The starting design is a 121-residue nanobody that sets all three CDR loops against a mostly helical face of its target, a plasmid stabilization system protein from Salegentibacter. The complexes described here are modelled, and every binding outcome is a prediction rather than a measurement.

Target sequence: MGFSLKINSSAQLDLKSAIDWYESKQFGLGKRFLNDFENTLIQIQSNPYIFQLENNSRNALLDIFPYLVIFEIDYQEIIILAIFNTHQNPTKKP

Starting nanobody: QLQLVETGGGLVKPGGSLRLSCVVSGFWDDIRRMAWVRQAPGKELEWVSSIFRLIDYPYYEDSVKGRFTISTDNAKNTLYLQMSSLKPEDTAVYYCARLRPSGDGPVIDHWGQGTQVTVSS

Structure prediction before any mutation:
């Protein structure tokens, strides 16, 4: 029996924002991002424990786009907590 | 067994509106992506609109943007296509489809029977 999956409200906003941003750059690019994201969710659901536990959560990289999916496991439920761009510019830190 | 049943088609004059419905029999909560596709007489299937249900994120082909709205009603296991400002070139059989994820992008794995939309004076 596999894991059920949900996306918390903050992560839903993260996902929508990323899709909208890529689509604004090129027609169809947001769709490609979403496809990469959904394939990553399939990998998480099939074997969530192979992702390293770090401070009560786990990270999965997308295959194509520079994003991390942050999730936790609660019994037989996977909860997507956040979706981050891994290429944030460190030179803009104070 | 998964079944998709489309209704709401009919004859309408140019500029008119229709709302298509697709009732899903099966595990509605397990379906992540659904779409409307259409086929005009003698033409290839054409993508119309899709929705990613986990966040209700819609996509539209350029020819229907601003005129069509895709949506769902989770209480009724139903996918909708609200069509307005209809044109003769929208005349087609409209199919509801379930999409499954694939390495090369989503693919259609289930179709409904289709519902005829005819836009004519």
């Amino acid at each position: 029996m596999g894991f059920s999956l949900k996306i918390n409200s903050s992560a839903q906003l993260d996902l929508k924002s990323a899709i909208d941003w890529y689509e604004s750059k090129q027609f169809g690019l947001g769709k490609r991002f979403l496809n990469d994201f959904e394939n990553t969710l399939i990998q998480i659901q099939s074997n969530p424990y192979i992702f390293q536990l770090e401070n009560n959560s786990r990270n999965a990289l997308l295959d194509i786009f520079p994003y991390l999916v942050i999730f936790e496991i609660d019994y037989q439920e996977i909860i997507i907590l956040a979706i981050f761009n891994t290429h944030q510019n460190p030179t803009k830190k104070p | 067994q998964l079944q998709l049943v489309e209704t709401g088609g009919g004859l309408v004059k140019p500029g008119g509106s229709l709302r298509l419905s697709c009732v899903v029999s099966g595990f509605w909560d397990d379906i992540r992506r659904m779409a409307w596709v259409r086929q005009a007489p003698g033409k290839e299937l054409e993508w119309v609109s899709s929705i990613f249900r986990l966040i209700d994120y819609p996509y539209y082909e350029d020819s229907v943007k601003g005129r069509f709205t895709i949506s769902t009603d989770n209480a009724k296991n139903t996918l909708y296509l609200q069509m307005s400002s209809l044109k003769p070139e929208d005349t087609a059989v409209y199919y509801c489809a379930r999409l499954r994820p694939s390495g090369d992008g989503p693919v259609i794995d289930h179709w409904g029977q289709g519902t005829q939309v005819t836009v004519s004076s």

Numbering runs sequentially along each chain, not by an antibody scheme. CDR1 makes polar contacts with target Glu38 and Gln45, CDR2 covers a patch including target Leu15, Ile19 and Leu34, and CDR3 rests on target Glu38 and Ile42. Every substitution is made in the binder, on the best design so far, called the parent sequence.

## Round 1: Ser102

Arginine goes in place of Ser102, a CDR3 residue that only grazes target Asn35 and Asn39. The predicted outcome is essentially no change in affinity, so the parent sequence stays. Arg102 forms a backbone hydrogen bond with target Asn35, and binder Pro101 picks up target Asn39, but neither seems to add much.

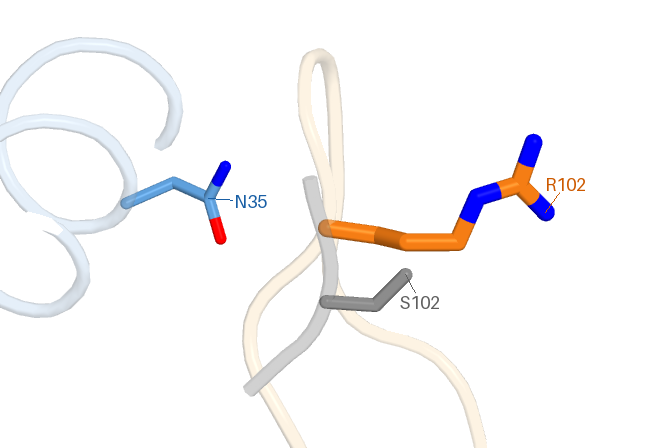
Arginine in place of Ser102 near target Asn35, with the old side chain gray, the new one orange and the target blue. Each close-up shows one of several predicted models, with close polar atoms joined by dashes; only those that persist from model to model count as bonds in the text.

## Round 2: Arg33

In CDR1, serine goes in place of Arg33, which salt-bridges target Glu38, leans on target Leu34 and hydrogen-bonds to its backbone. The prediction is that this may make the binder more potent than the parent sequence, and it is carried forward. Ser33 hydrogen-bonds to target Glu38, while binder Phe52, Pro101 and Pro106 gain contacts with target Leu15, Asn39 and Asn35, respectively. The smaller side chain probably lets neighbouring loops settle closer.

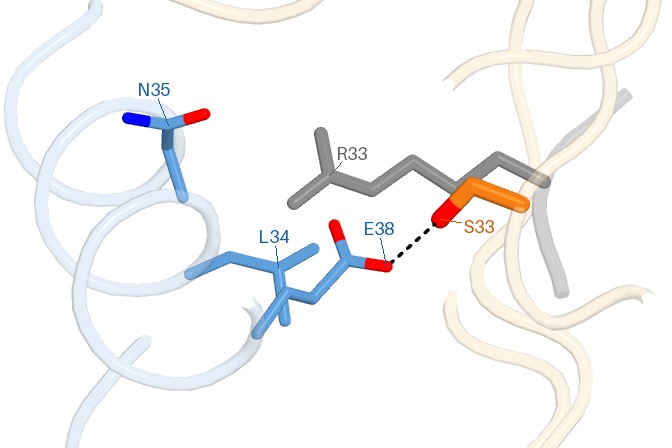
Serine in place of Arg33, with target Leu34, Asn35 and Glu38.

## Round 3: Ile55

Threonine goes in place of Ile55, a CDR2 residue lying against target Gln12, Leu15 and Lys16. Computationally, this binder compares very unfavorably with the parent sequence and is dropped. No reliable pose emerges, but threonine is plausibly too small and polar for that patch.

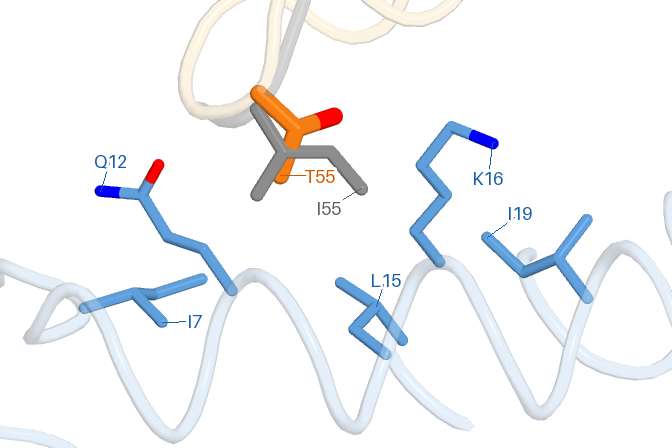
Threonine in place of Ile55, overlaid on the earlier pose, with target Gln12, Leu15 and Lys16.

## Round 4: Tyr59 and Pro101

This round puts histidine in place of Tyr59 (CDR2) and alanine in place of Pro101 (CDR3). The tyrosine hydrogen-bonds to target Glu23 and touches target Lys31; the proline contacts target Asn35, Glu38, Asn39 and Ile42. As long as both are included, the binder is expected to fall far short of the parent sequence. The pose is uncertain, and neither substitution can be blamed alone.

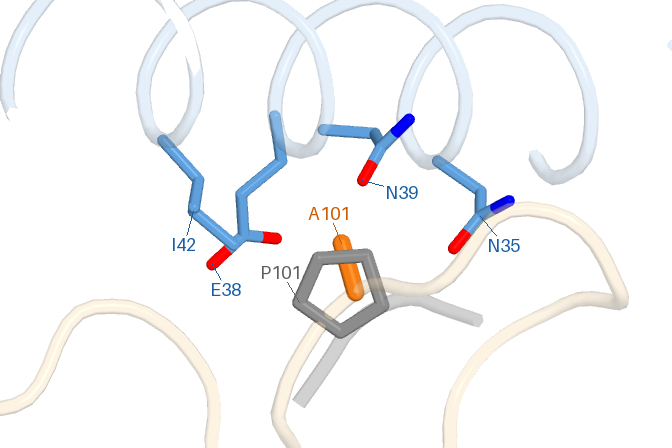
Alanine in place of Pro101, with target Asn35, Glu38, Asn39 and Ile42.

## Round 5: Arg100

Valine goes in place of Arg100, a CDR3 residue with no consistent target contact. Once it is in the sequence, predicted affinity is about unchanged, and arginine stays. Valine also fails to engage the target, which likely explains the indifference.

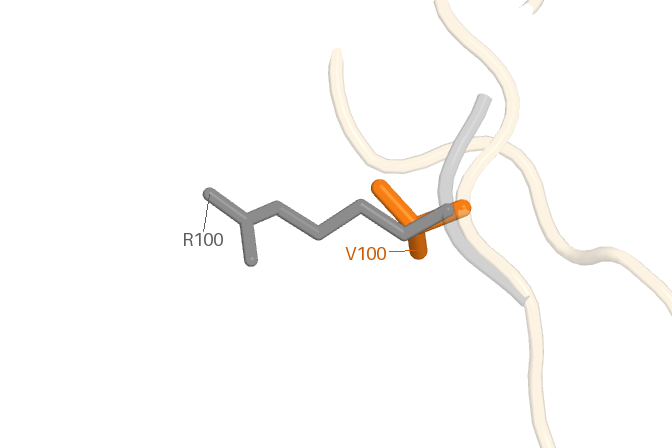
Valine in place of Arg100, with no target residue near enough to draw.

## Round 6: Phe52

Tryptophan goes in place of Phe52, which extends from CDR2 onto target Leu15, Leu34, Phe37 and Glu38. The predicted outcome is a loss of affinity. The larger ring keeps those contacts, reaches target Leu41 and hydrogen-bonds to target Glu38. That glutamate gains a salt bridge to binder Arg32 but loses its bond to binder Ser33, and binder Pro106 leaves target Asn35. The extra bulk may disturb the surrounding fit.

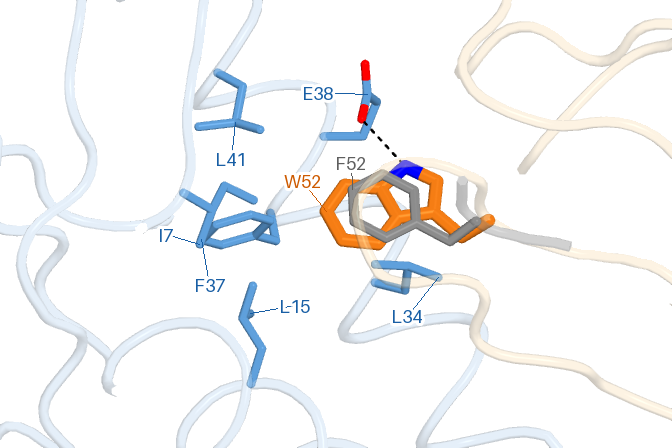
Tryptophan in place of Phe52, with target Leu15, Leu34, Phe37, Glu38 and Leu41.

## Round 7: Ile31 and Arg32

CDR1 takes valine in place of Ile31, which has no stable target contact, and leucine in place of Arg32, which hydrogen-bonds to target Gln45. Modelling suggests the pair may render the binder far more potent, and both join the parent sequence.

Val31 stays off the target, while Leu32 settles against target Leu5 and Glu38. Binder Asp29 gains contact with target Ser4 and a backbone hydrogen bond with target Gln45. Binder Arg100 reaches target Ile42, though binder Pro106 loosens from target Asn35. Leucine's nonpolar contact with the target's strand is a plausible cause, but this round cannot separate the two substitutions.

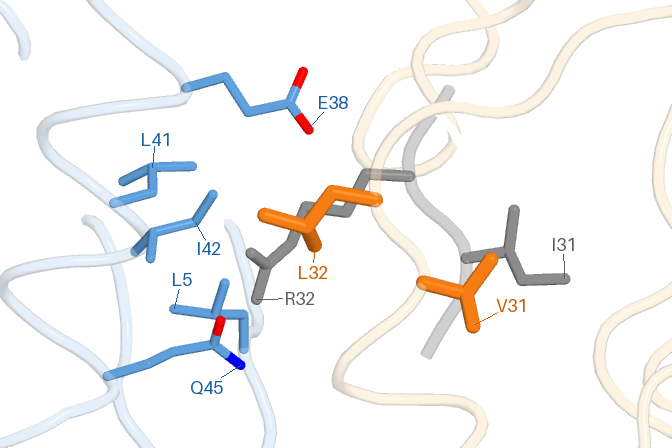
Leucine in place of Arg32 and valine in place of Ile31, with target Leu5, Glu38 and Gln45.

## Round 8: Pro106

Glutamine goes in place of Pro106 in CDR3, which now just brushes target Asn35. Computationally, this variant binds comparably to the parent sequence and is not kept. Gln106 only skims target Lys31, Asn35 and Glu38, suggesting a peripheral position.

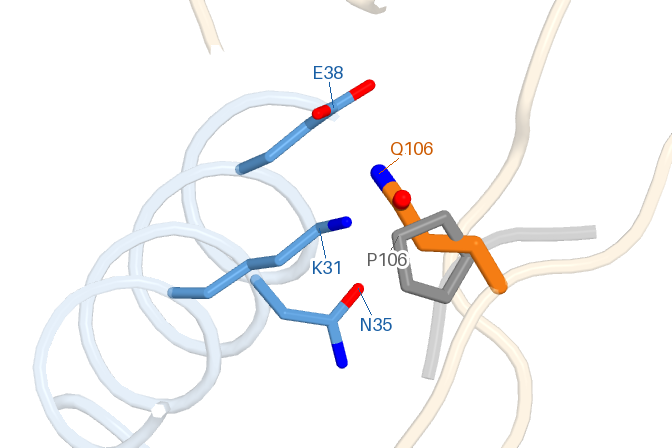
Glutamine in place of Pro106, with target Lys31, Asn35 and Glu38.

## Round 9: Ile55

Histidine goes in place of Ile55, now nestled among target Ile7, Gln12, Leu15 and Lys16. With it included, the binder is predicted to underperform the parent sequence by a wide margin. There is no trustworthy pose to inspect; like threonine, histidine probably brings polarity where an aliphatic surface fits better.

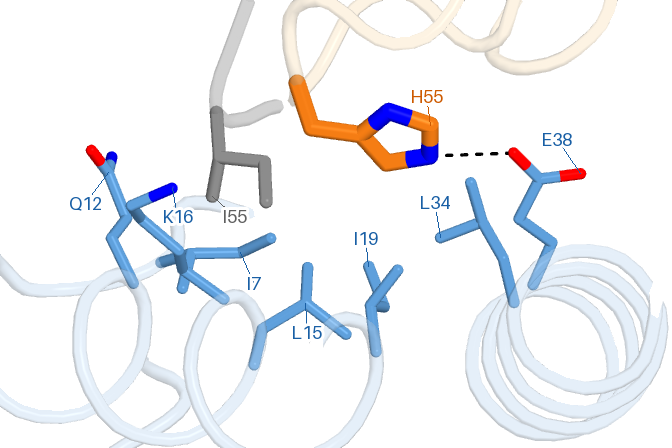
Histidine in place of Ile55, with target Ile7, Gln12, Leu15 and Lys16.

## Round 10: Tyr59

Glutamate goes in place of Tyr59, currently resting on target Lys31 and Leu34. Once it is in, computed affinity is about the same, and tyrosine stays. Glu59 keeps only the lysine contact, and binder Tyr57 loses target Lys16. An acid beside a lysine may offset the lost packing, or the position may simply be tolerant.

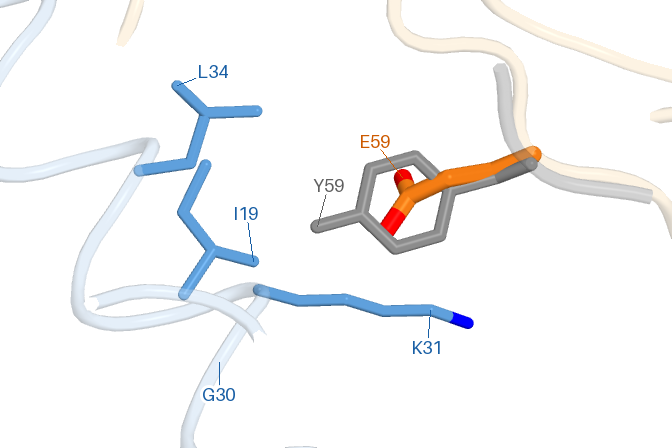
Glutamate in place of Tyr59, with target Lys31 and Leu34.

## Round 11: Ile55

Glutamate goes in place of Ile55, against target Ile7, Gln12, Leu15 and Lys16. The predicted outcome is a large loss of affinity. The binder cannot be placed confidently, and burying a charge here presumably costs more than the nearby lysine repays.

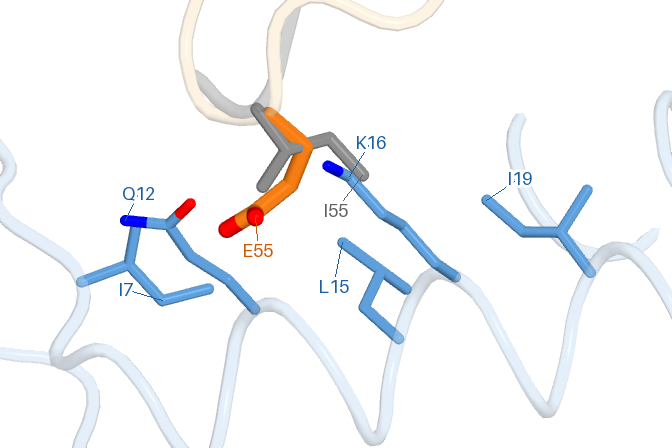
Glutamate in place of Ile55, overlaid on the earlier pose, with target Ile7, Leu15 and Lys16.

## Round 12: Leu99

Arginine goes in place of Leu99, a CDR3 residue in marginal contact with target Glu38. By prediction, this may leave the binder far less potent than the parent sequence. Arg99 finds no lasting partner on the target, and binder Tyr57 loses target Lys16. That same loss is harmless in round 10, so the contacts do not explain this result.

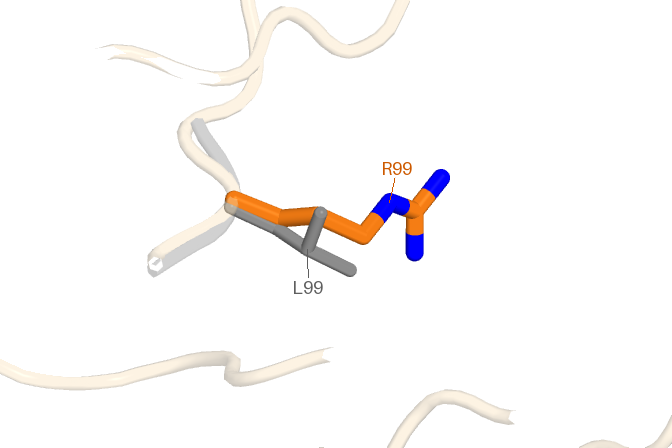
Arginine in place of Leu99, with no target residue near enough to draw.

## Round 13: Ser33 and Phe52

Lysine goes in place of Ser33, which hydrogen-bonds to target Glu38, and isoleucine in place of Phe52, which covers target Leu15, Leu34, Phe37 and Glu38. Computationally, this binder compares very poorly with the parent sequence. No dependable pose results; crowding by lysine, loss of the aromatic ring, or both could be responsible.

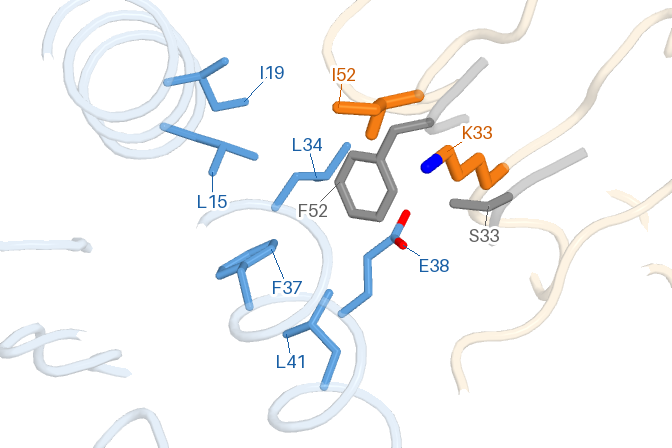
Isoleucine in place of Phe52 and lysine in place of Ser33, with target Leu15, Leu34, Phe37 and Glu38.

## Round 14: Asp56

Serine goes in place of Asp56, a CDR2 residue without persistent target contact. As long as it is included, the binder is expected to outbind the parent sequence, so it is carried forward. Ser56 does not engage the target either, leaving the gain unexplained by contacts.

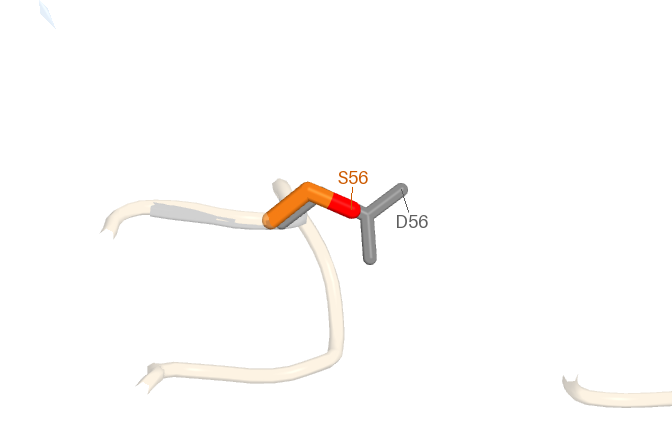
Serine in place of Asp56, with no target residue near enough to draw.

## Round 15: Tyr57

Glycine goes in place of Tyr57 in CDR2, which lies along target Lys16, Ile19 and Asp20 and hydrogen-bonds to the aspartate. Once glycine is in, predicted affinity is much lower. The pose becomes unreliable, probably because both the ring's packing and the hydroxyl's bond disappear.

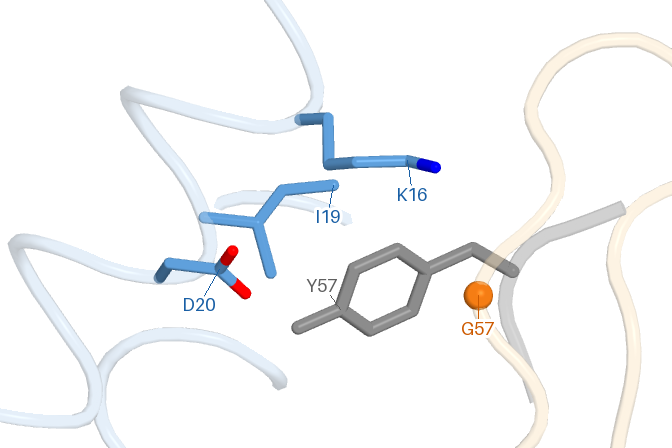
Glycine in place of Tyr57, overlaid on the earlier pose, with target Lys16, Ile19 and Asp20.

## Round 16: Leu32 and Pro58

Arginine goes in place of Leu32, which contacts target Leu5, Glu38 and Ile42, and isoleucine in place of Pro58, a CDR2 residue with no regular target contact. The predicted outcome is a large loss of affinity. Arg32 regains its bond to target Gln45, but binder Asp29 loses target Ser4 and Gln45, and binder Phe27 loses target Gly2. This partly mirrors round 7 and points toward position 32, although Ile58, still off the target, could contribute.

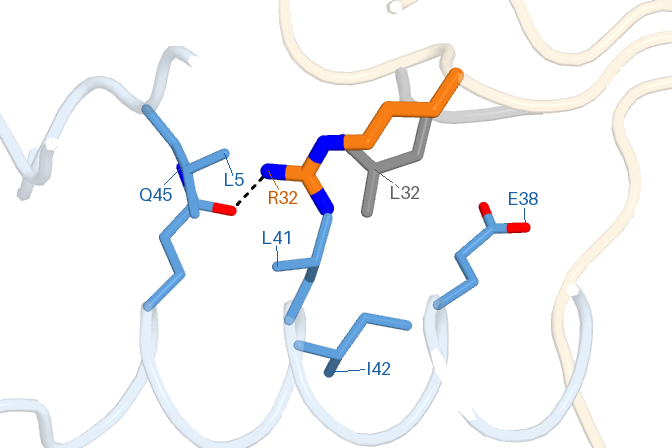
Arginine in place of Leu32, with target Leu5, Glu38, Ile42 and Gln45.

## Round 17: Pro106

Serine goes in place of Pro106, in faint contact with target Asn35. Modelling suggests this may leave the binder about equally potent, and proline stays. Ser106 is just as peripheral. Binder Gly105 gains a backbone hydrogen bond with target Asn35, perhaps balancing some packing lost by binder Leu32 and Phe52.

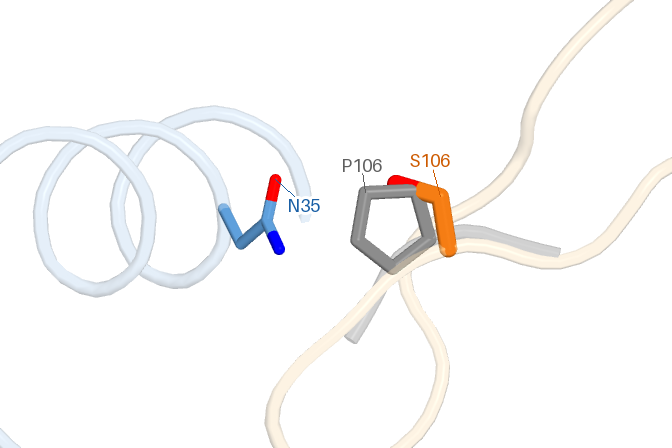
Serine in place of Pro106, with target Asn35.

## Round 18: Asp29

Asparagine goes in place of Asp29 in CDR1, which touches target Ser4 and shares a backbone hydrogen bond with target Gln45. Computationally, it binds comparably to the parent sequence and is not adopted. Asn29 keeps both interactions, though binder Phe27 loses target Gly2, so the charge appears unimportant.

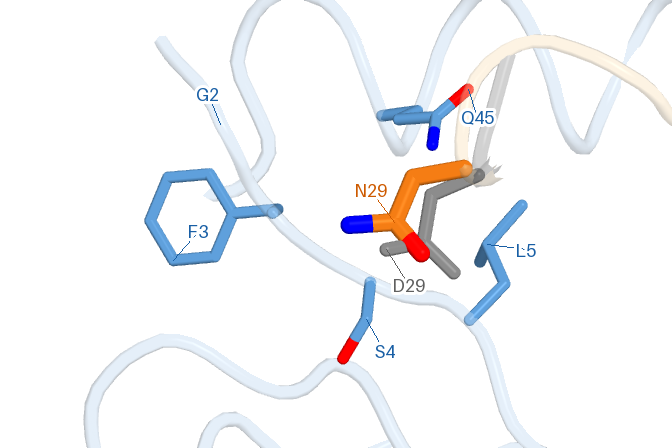
Asparagine in place of Asp29, with target Gly2, Ser4 and Gln45.

## Round 19: Ser33

Arginine goes in place of Ser33, which holds target Glu38 through side-chain and backbone hydrogen bonds. With arginine included, the binder is expected to trail the parent sequence badly. Arg33 restores the salt bridge and touches target Leu34, but binder Leu32, Phe52 and Leu54 lose target Ile42, Leu41 and Ile7, respectively. The long side chain seems to prop the interface open.

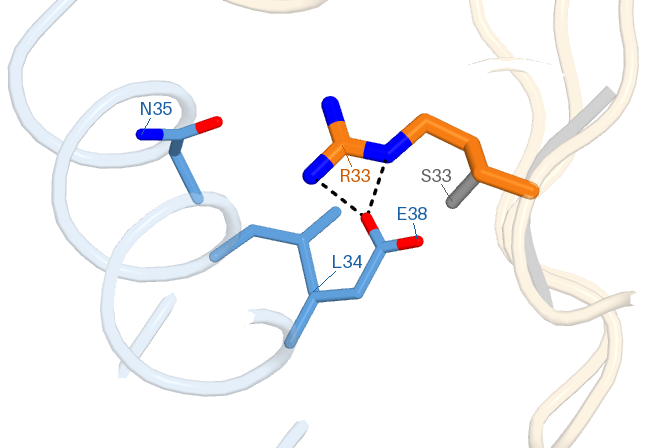
Arginine in place of Ser33, with target Leu34, Asn35 and Glu38.

## The overall best design

The best design comes from round 14 and carries Val31, Leu32, Ser33 and Ser56. It is predicted to bind far better than the start, with a confidently modelled interface.

Final nanobody: QLQLVETGGGLVKPGGSLRLSCVVSGFWDDVLSMAWVRQAPGKELEWVSSIFRLISYPYYEDSVKGRFTISTDNAKNTLYLQMSSLKPEDTAVYYCARLRPSGDGPVIDHWGQGTQVTVSS

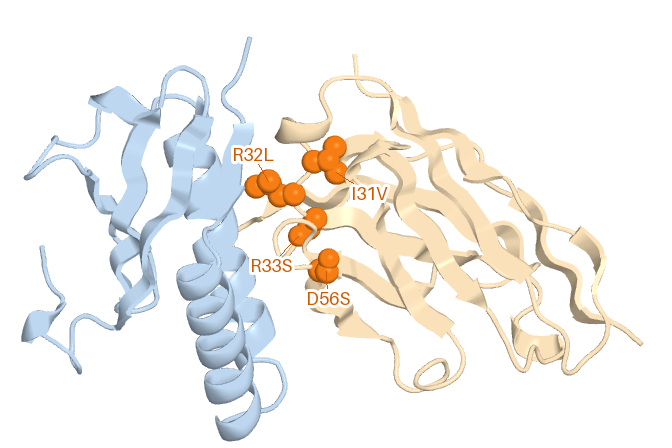
The final complex, with the target pale blue, the binder pale orange and side chains that differ from the start as orange spheres.

## What this target wants

The predictions favor close nonpolar packing with a few short hydrogen bonds. In the binder's CDR2, that means phenylalanine at 52 against target Leu15, Leu34 and Phe37, aliphatic isoleucine at 55, and tyrosine at 57 reaching target Asp20, with serine preferred over aspartate at 56. In CDR1, they favor a small hydrogen-bonding residue at 33 for target Glu38, and probably leucine at 32 against target Leu5. In CDR3, Leu99 and the broadly contacting Pro101 look worth keeping, though the proline is never changed alone.

Binder positions 29, 59, 100, 102 and 106 tolerate the single substitutions tried. The predictions argue against polar residues at 55, tryptophan at 52, glycine at 57 and arginine at 99 or 33, even when the last offers a salt bridge.